# Fitting a nanobody to the ribonuclease P protein

How do you grip a surface that mixes flexible, positively charged side chains with greasy patches and exposed backbone? Charged groups must give up water to pair, while nonpolar ones need a partner of matching shape. That is the problem at this site on the ribonuclease P protein component from Cytophagales.

Target sequence: MSQTFKKYERLCHKKVIESLFDRGNPLNKSFAVYPIRVIYQKTEKEQLAPKVLFSVSKRSFKKAVDRNLLKRRLREAYRLHKSLVSNPQLNIVFLYTPRVETSYQEIEKAMVSILQRIQ

Starting nanobody: EVQLVESGGGLVQPGGSLRLSCAASGFDISFFAMGWFRQAPGQEREFVALISSDGGSTDYSDSAKGRFTISRDNAKNTVYLQMNSLKPEDTGVYFCAAERLDYDDDDADESYYWGQGTQVTVSS

This is the structural model for those sequences.
């Protein structure tokens, strides 16, 4: 199902995650569309779909329920619109940047804009 | 690999000042909230200060407010803690920390990358 979010789409390998914020790596790109900052890289490794991570700061949101809500909004927005990304050879981190909750509609609008740009 | 190296600790008299530095290598601190924690002998590690990834907000423990200032220089990949009006109770090992991006809420015990620490001793 094209709008599901499968385990193989999860970016979970620690060394790969760390490589996305490696200084001076020319393959890494980042930009922001409020309330999201995205970091991504092209990978030579064959994969079925982009691998993604959703991150919410513990210091910004001290209650786990608040962090889980925002992570679910990020994931839902990505799941519904991921077909906008045609290249499966991407590793992507979505960072929620503000210290206040934003609506699903704001998150979704930003996600669509981001996914259109990282073609 | 994420590496954090603290420096600037030492022995200082009460009322004195120290500036701690934390140099990061192997990663770009502009993606991370950065902080300082400290640990006195026989005590648990305690929060001192945190600065957001963009530098737009800071957070301090009650004991640090008004005396300590956290700052960051992303171009130098470095975080600082300016400590003024030091007191004997500020004595301890000071650790630089970077908030992990890849934690799960259920695995929150590993919330930070940690430095090795630098000793601060406030004594007459």
């Amino acid at each position: 199902m094209s709008q599901t979010f499968k385990k193989y789409e999860r970016l979970c390998h620690k060394k790969v995650i760390e490589s996305l914020f490696d200084r001076g790596n020319p393959l890494n790109k980042s930009f922001a569309v409020y309330p999201i900052r995205v970091i991504y890289q092209k990978t030579e490794k064959e994969q079925l779909a982009p691998k993604v991570l959703f991150s919410v700061s513990k210091r910004s949101f001290k209650k786990a329920v608040d962090r889980n809500l925002l992570k679910r909004r990020l994931r839902e927005a990505y799941r519904l619109h991921k077909s906008l990304v045609s290249n499966p050879q991407l590793n992507i981190v979505f960072l929620y940047t503000p210290r206040v909750e934003t609506s699903y509609q704001e998150i979704e609008k930003a996600m669509v804009s981001i996914l259109q740009r990282i073609q | 690999e994420v590496q954090l190296v603290e420096s600037g600790g030492g022995l200082v008299q009460p009322g004195g000042s120290l500036r701690l530095s934390c140099a990061a290598s192997g990663f770009d601190i502009s993606f991370f909230a950065m902080g300082w924690f400290r640990q006195a002998p026989g005590q648990e590690r305690e929060f001192v200060a945190l600065i957001s990834s963009d530098g737009g907000s800071t957070d301090y423990s009650d004991s640090a407010k008004g005396r300590f200032t956290i700052s960051r220089d992303n171009a130098k990949n470095t975080v600082y803690l300016q400590m003024n009006s030091l007191k004997p109770e500020d004595t301890g090992v000071y650790f630089c920390a970077a908030e992990r991006l890849d934690y799960d809420d259920d695995d929150a015990d590993e919330s930070y990358y940690w430095g090795q620490g630098t000793q601060v001793t406030v004594s007459s």

Every structure here, and every gain, loss or tie, is a computational estimate rather than a measurement. Numbering runs sequentially along each chain, without an antibody scheme.

At the start, the nanobody's F27, F31 and F32 in the CDR1 loop and L101 in CDR3 gather around target F21. Its D59 and D105 form salt bridges with basic target residues.

## CDR3 and the basic loop

Problem: What does E99->T/D102->M do to the starting nanobody?

Solution: The predicted effect is strongly negative. Originally, E99 hydrogen-bonds to target S57 and the backbone of target K58 and R59, while D102 rests against target I17. The mutant cannot be placed reliably, so its contacts are unknown. Removing two acids beside a basic surface is a plausible cause, and the starting design stays.

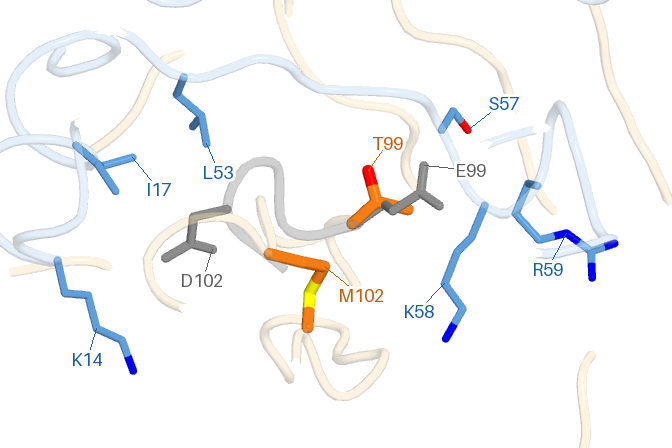
E99->T/D102->M laid onto the earlier pose near target I17, S57, K58 and R59, with old side chains gray, new ones orange and target residues blue. These views use one predicted model apiece and draw its polar contacts as dashes; the discussion ignores those that don't recur across predictions.

## CDR1 and CDR2 at the rim

Problem: How does the starting design respond to G26->V/S53->P/S57->N?

Solution: The predicted effect is positive, and all three mutations carry forward. Where G26 only grazes target D22, V26 sits against it and makes a backbone-to-backbone hydrogen bond with target R23. Binder position 53 has no lasting contact either way, and N57 touches target R99 without the serine's hydrogen bond. Elsewhere, D102 gains salt bridges to target R67 and K71. No single mutation can take the credit.

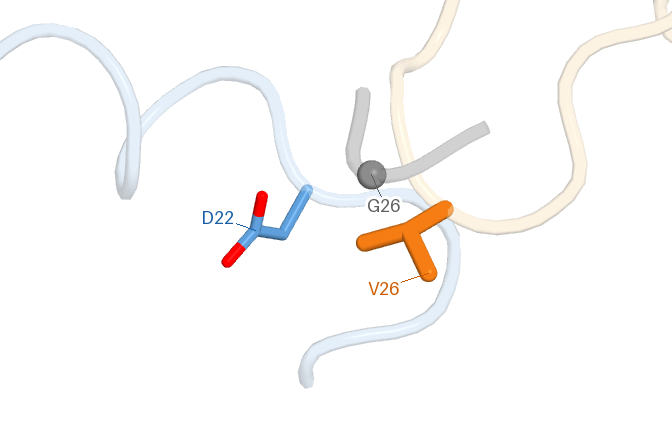
G26->V beside target D22.

## CDR3 along the target strand

Problem: What happens when the best design so far receives D104->Y/S111->D?

Solution: The prediction is positive, and both are kept. Position 104 trades a salt bridge with target R75 for packing against target R10, L11, V52 and L53, plus a hydrogen bond to that valine's backbone. D111 turns a faint contact with target K58 into a salt bridge. The ring's broad surface, the newly placed acid or both may help.

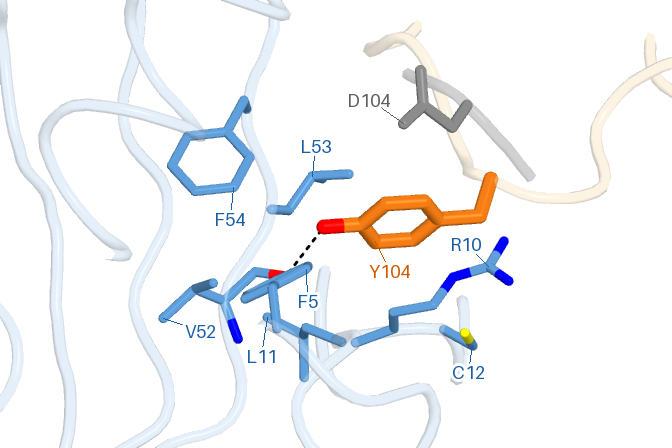
D104->Y among target R10, L11, V52 and L53.

Problem: How does Y103->L/Y104->D compare?

Solution: It has a negative predicted effect and is set aside. Y103 lies against target K14 and I17, whereas L103 meets target L53 and bonds through its backbone to target K71. D104 recovers the salt bridge to target R75 but gives up the tyrosine's contacts. D111 is still present, which suggests that one or both tyrosines matter.

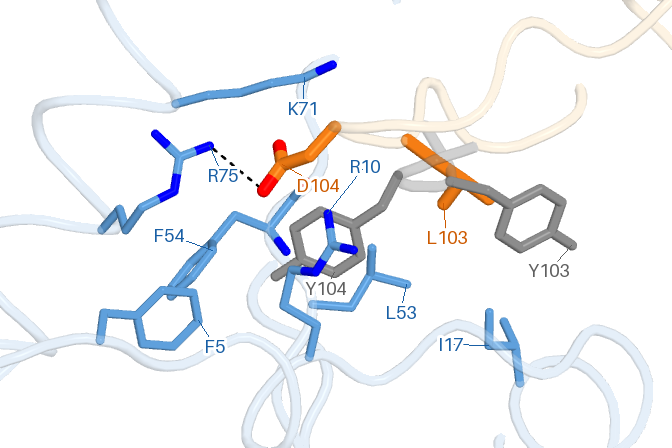
Y103->L/Y104->D with target I17, L53, K71 and R75.

## Where CDR1 and CDR3 meet the target

Problem: What does A33->H do on its own?

Solution: Its predicted effect is positive, so H33 joins the best design so far. Alanine makes no persistent contact, but histidine hydrogen-bonds to target S57 and leans on target R59. Its polar ring seems to span a gap that a methyl group cannot. Neighbors adjust too: Y112 gains contact with target R59, while E99 loses its bond to the backbone of target K58.

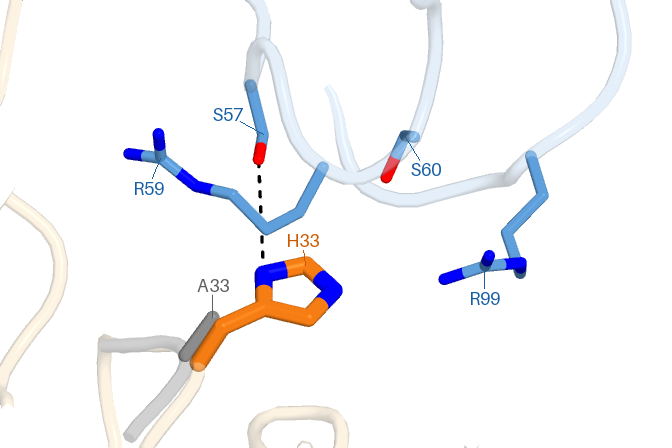
A33->H near target S57 and R59.

Problem: What follows from V26->G/H33->A/Y104->D?

Solution: A large negative effect is predicted, and the mutations are dropped. They remove the valine beside target D22, the histidine bonded to target S57 and the tyrosine against target R10, L11 and L53. No dependable arrangement of the complex emerges. The three residues appear important as a group, though their shares cannot be separated.

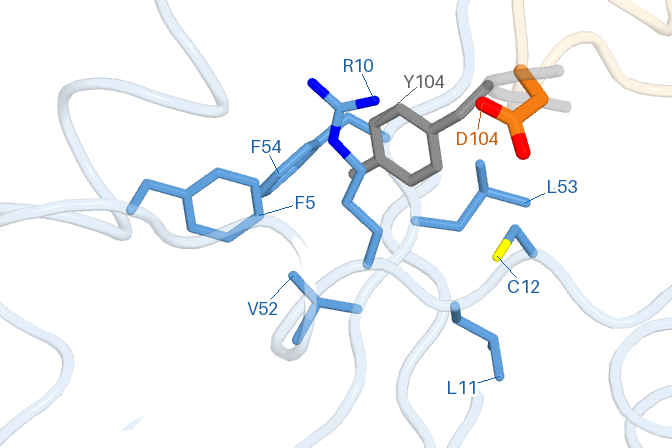
Y104->D laid onto the earlier pose, near target R10, L11, V52 and L53.

## The nonpolar patch

Problem: How does L101->E fare?

Solution: The computed effect is negative, so leucine stays. L101 nestles against target F21 and L95, while glutamate only skims the target stretch from V56 to R59. Even on a basic protein, a carboxylate is probably a poor substitute where the local partners are hydrocarbons.

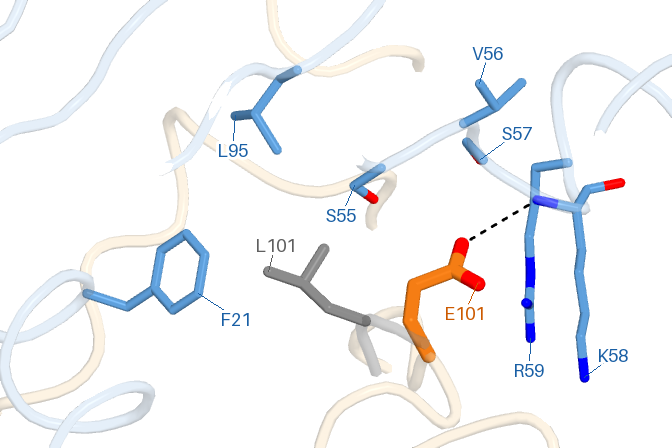
L101->E with target F21, L95 and the stretch from S55 to R59.

Problem: What about F31->L/H33->E/Y113->Q?

Solution: The prediction is strongly negative, and none is kept. Beforehand, F31 touches target F21, S30, R37, I39 and L95, H33 engages target S57 and R59, and Y113 hydrogen-bonds to target E18. Afterward, the nanobody's placement is too uncertain to read. Leucine may fill the phenylalanine's space poorly, but the other mutations could also be responsible.

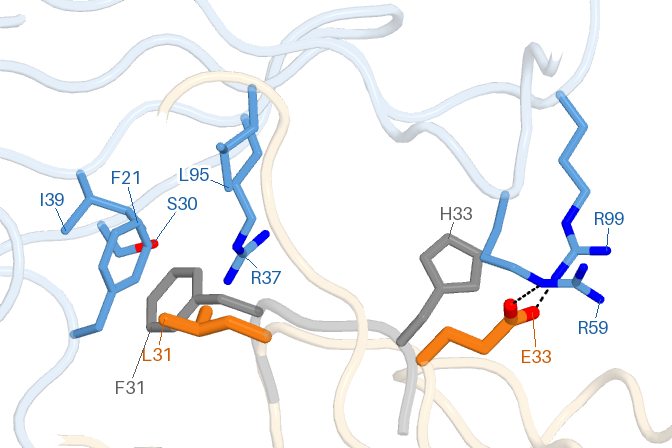
F31->L/H33->E near target F21, R37, I39, R59 and L95.

Problem: Where does H33->A/Y103->L/D105->E lead?

Solution: To a large negative predicted effect, leaving the best design so far unchanged. A33 lacks the histidine's contacts with target S57 and R59. L103 keeps target I17 but exchanges target K14 for target F21 and L53, and neither acid at 105 holds a contact. Y104 also slips off target R10 and L11. The new greasy contacts apparently fail to offset these losses.

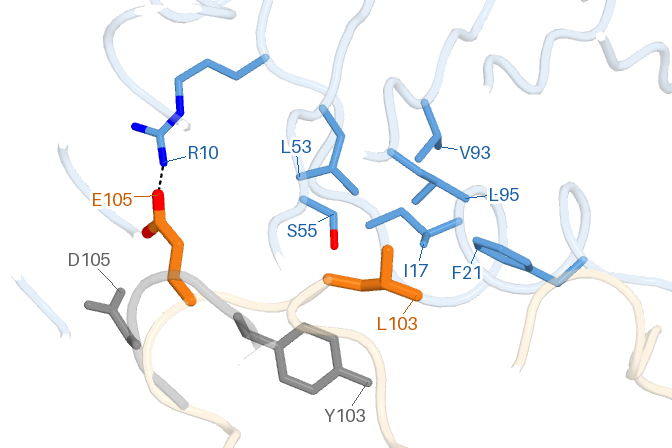
Y103->L/D105->E, with the old binder laid onto the new pose, near target R10, I17, F21 and L53.

## Side chains around CDR3

Problem: What does A108->R change?

Solution: The predicted effect is neutral, and alanine remains. A108 merely brushes target K58, and arginine finds no stable partner. The extra positive charge is probably tolerated because it stays clear of the interface.

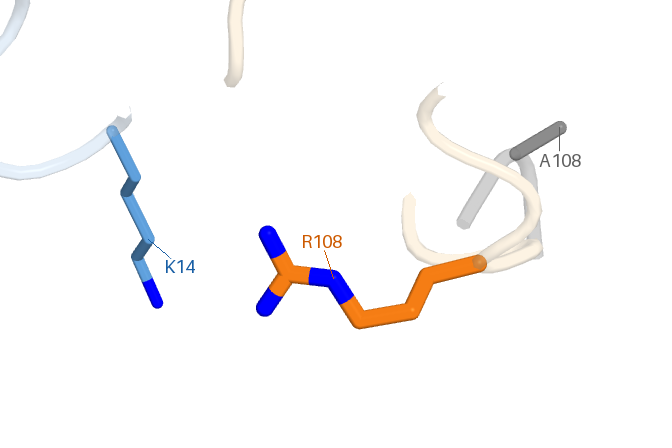
A108->R with target K14.

Problem: What is the result of Y113->F?

Solution: The computation shows essentially no change, so tyrosine stays. Removing the hydroxyl removes the hydrogen bond to target E18 and leaves a glancing contact. That bond seems to add little, perhaps because water serves the glutamate about as well.

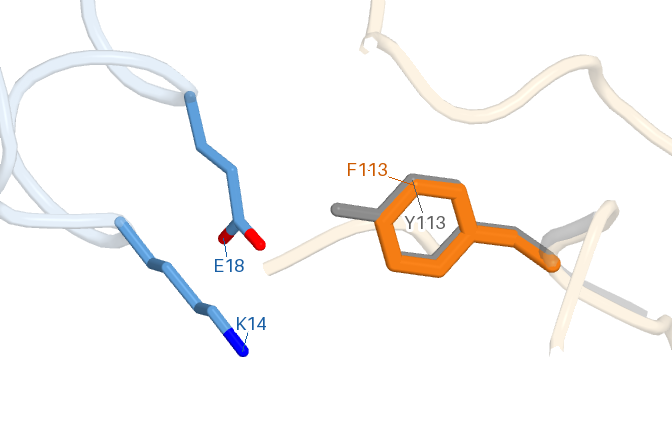
Y113->F beside target K14 and E18.

Problem: How does L101->I compare?

Solution: It comes out neutral in the prediction and is not adopted. Isoleucine keeps the contact with target F21 but loses the one with target L95. Alongside the glutamate result, this suggests that nonpolar character matters more here than exact branching.

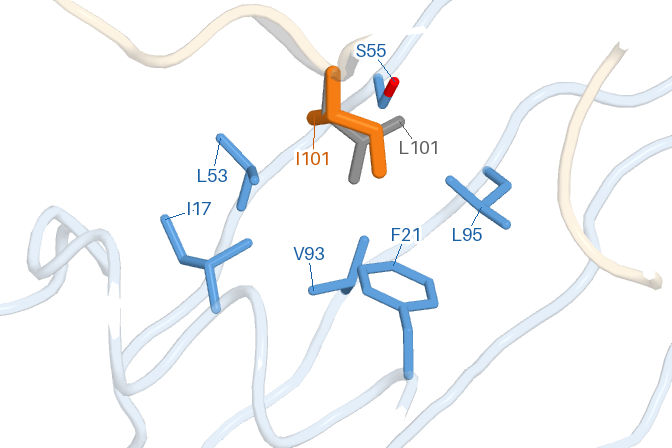
L101->I near target F21 and L95.

Problem: What happens with Y112->F?

Solution: The predicted effect is negligible, and Y112 is retained. Either ring lies against target R59, so the hydroxyl looks dispensable. Aromatic faces are common partners for arginine's flat, charged end.

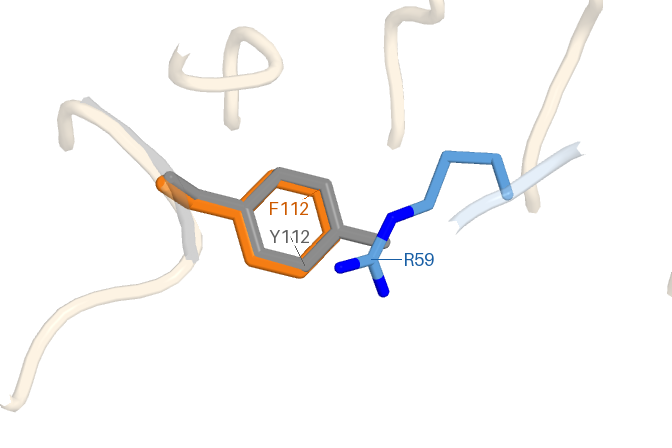
Y112->F next to target R59.

Problem: And Y113->R?

Solution: The modelled outcome is a tie, so the mutation is left behind. Arginine could in principle pair with target E18, yet it hardly reaches it, and the tyrosine's hydrogen bond disappears. V26 and D28 also lose their packing against target D22 and R23. Position 113 again appears tolerant.

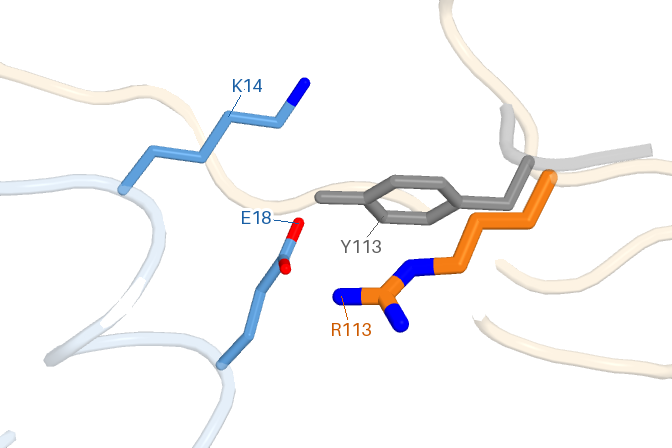
Y113->R with target K14 and E18.

## Aromatic positions across the interface

Problem: What comes of F27->W/Y104->W?

Solution: The pair is predicted to be neutral and is not carried forward. W27 keeps target F21 and adds packing and a hydrogen bond to the backbone at target E18. W104 retains much of the tyrosine's footprint, extends to target F5, C12 and F54, and bonds to the backbone of target L11. Some contacts with target D22 and R23 vanish, which may cancel the gains, but the contacts alone do not settle it.

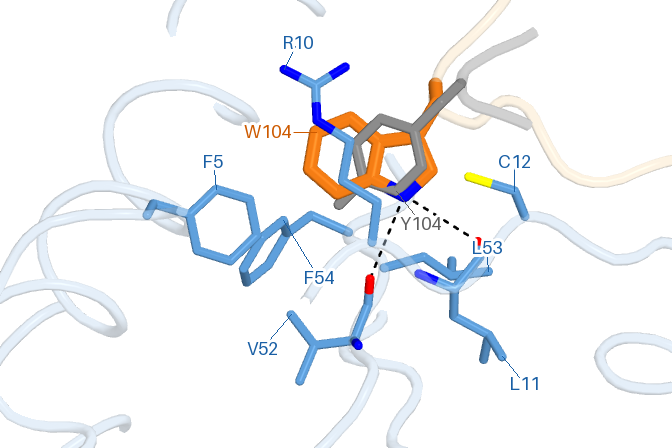
Y104->W among target F5, R10, L11, C12, L53 and F54.

Problem: How does Y104->T/Y112->R turn out?

Solution: The predicted effect is strongly negative, and both tyrosines stay. T104 holds none of the ring's contacts with target R10, L11, V52 and L53. R112 puts a positive charge beside target R59, where an aromatic ring otherwise sits. Lost packing and charge repulsion are both plausible causes.

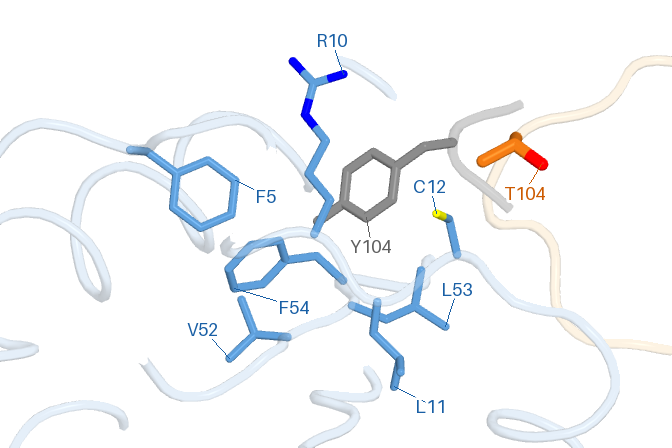
Y104->T near target R10, L11, V52 and L53.

## The whole interface

The overall best design carries G26->V/A33->H/S53->P/S57->N/D104->Y/S111->D. Relative to the start, the predicted effect is strongly positive, and the interface is modelled with confidence.

Final sequence: EVQLVESGGGLVQPGGSLRLSCAASVFDISFFHMGWFRQAPGQEREFVALISPDGGNTDYSDSAKGRFTISRDNAKNTVYLQMNSLKPEDTGVYFCAAERLDYYDDDADEDYYWGQGTQVTVSS

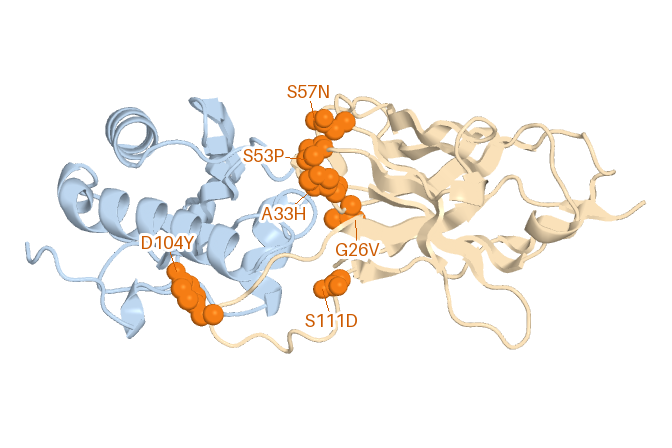
The final complex, with the target pale blue, the binder pale orange and side chains that differ from the start as orange spheres.

## What this target wants

The predictions favor a nonpolar center, with the binder's F27, F31, F32 and a leucine or isoleucine at 101 surrounding target F21. They also favor a large aromatic at 104 beside target R10 and L53, although that position is only ever changed together with others.

Around the center, they favor partners for the target's polar and basic residues. H33, against target S57 and R59, is the one improvement traced to a single mutation. The binder's E99, D102 and D111 pair with target R59, K71 and K58 respectively, and an aromatic ring at 112 also covers target R59. V26, P53 and N57 help as a set, while positions 108 and 113 tolerate the single mutations tried.

The predictions argue against an acid at 101 and against combinations that shrink 104, remove H33, strip the acids at 99 and 102, or put arginine at 112. Extra contacts alone do not guarantee stronger predicted binding: each side chain has to suit the patch it faces.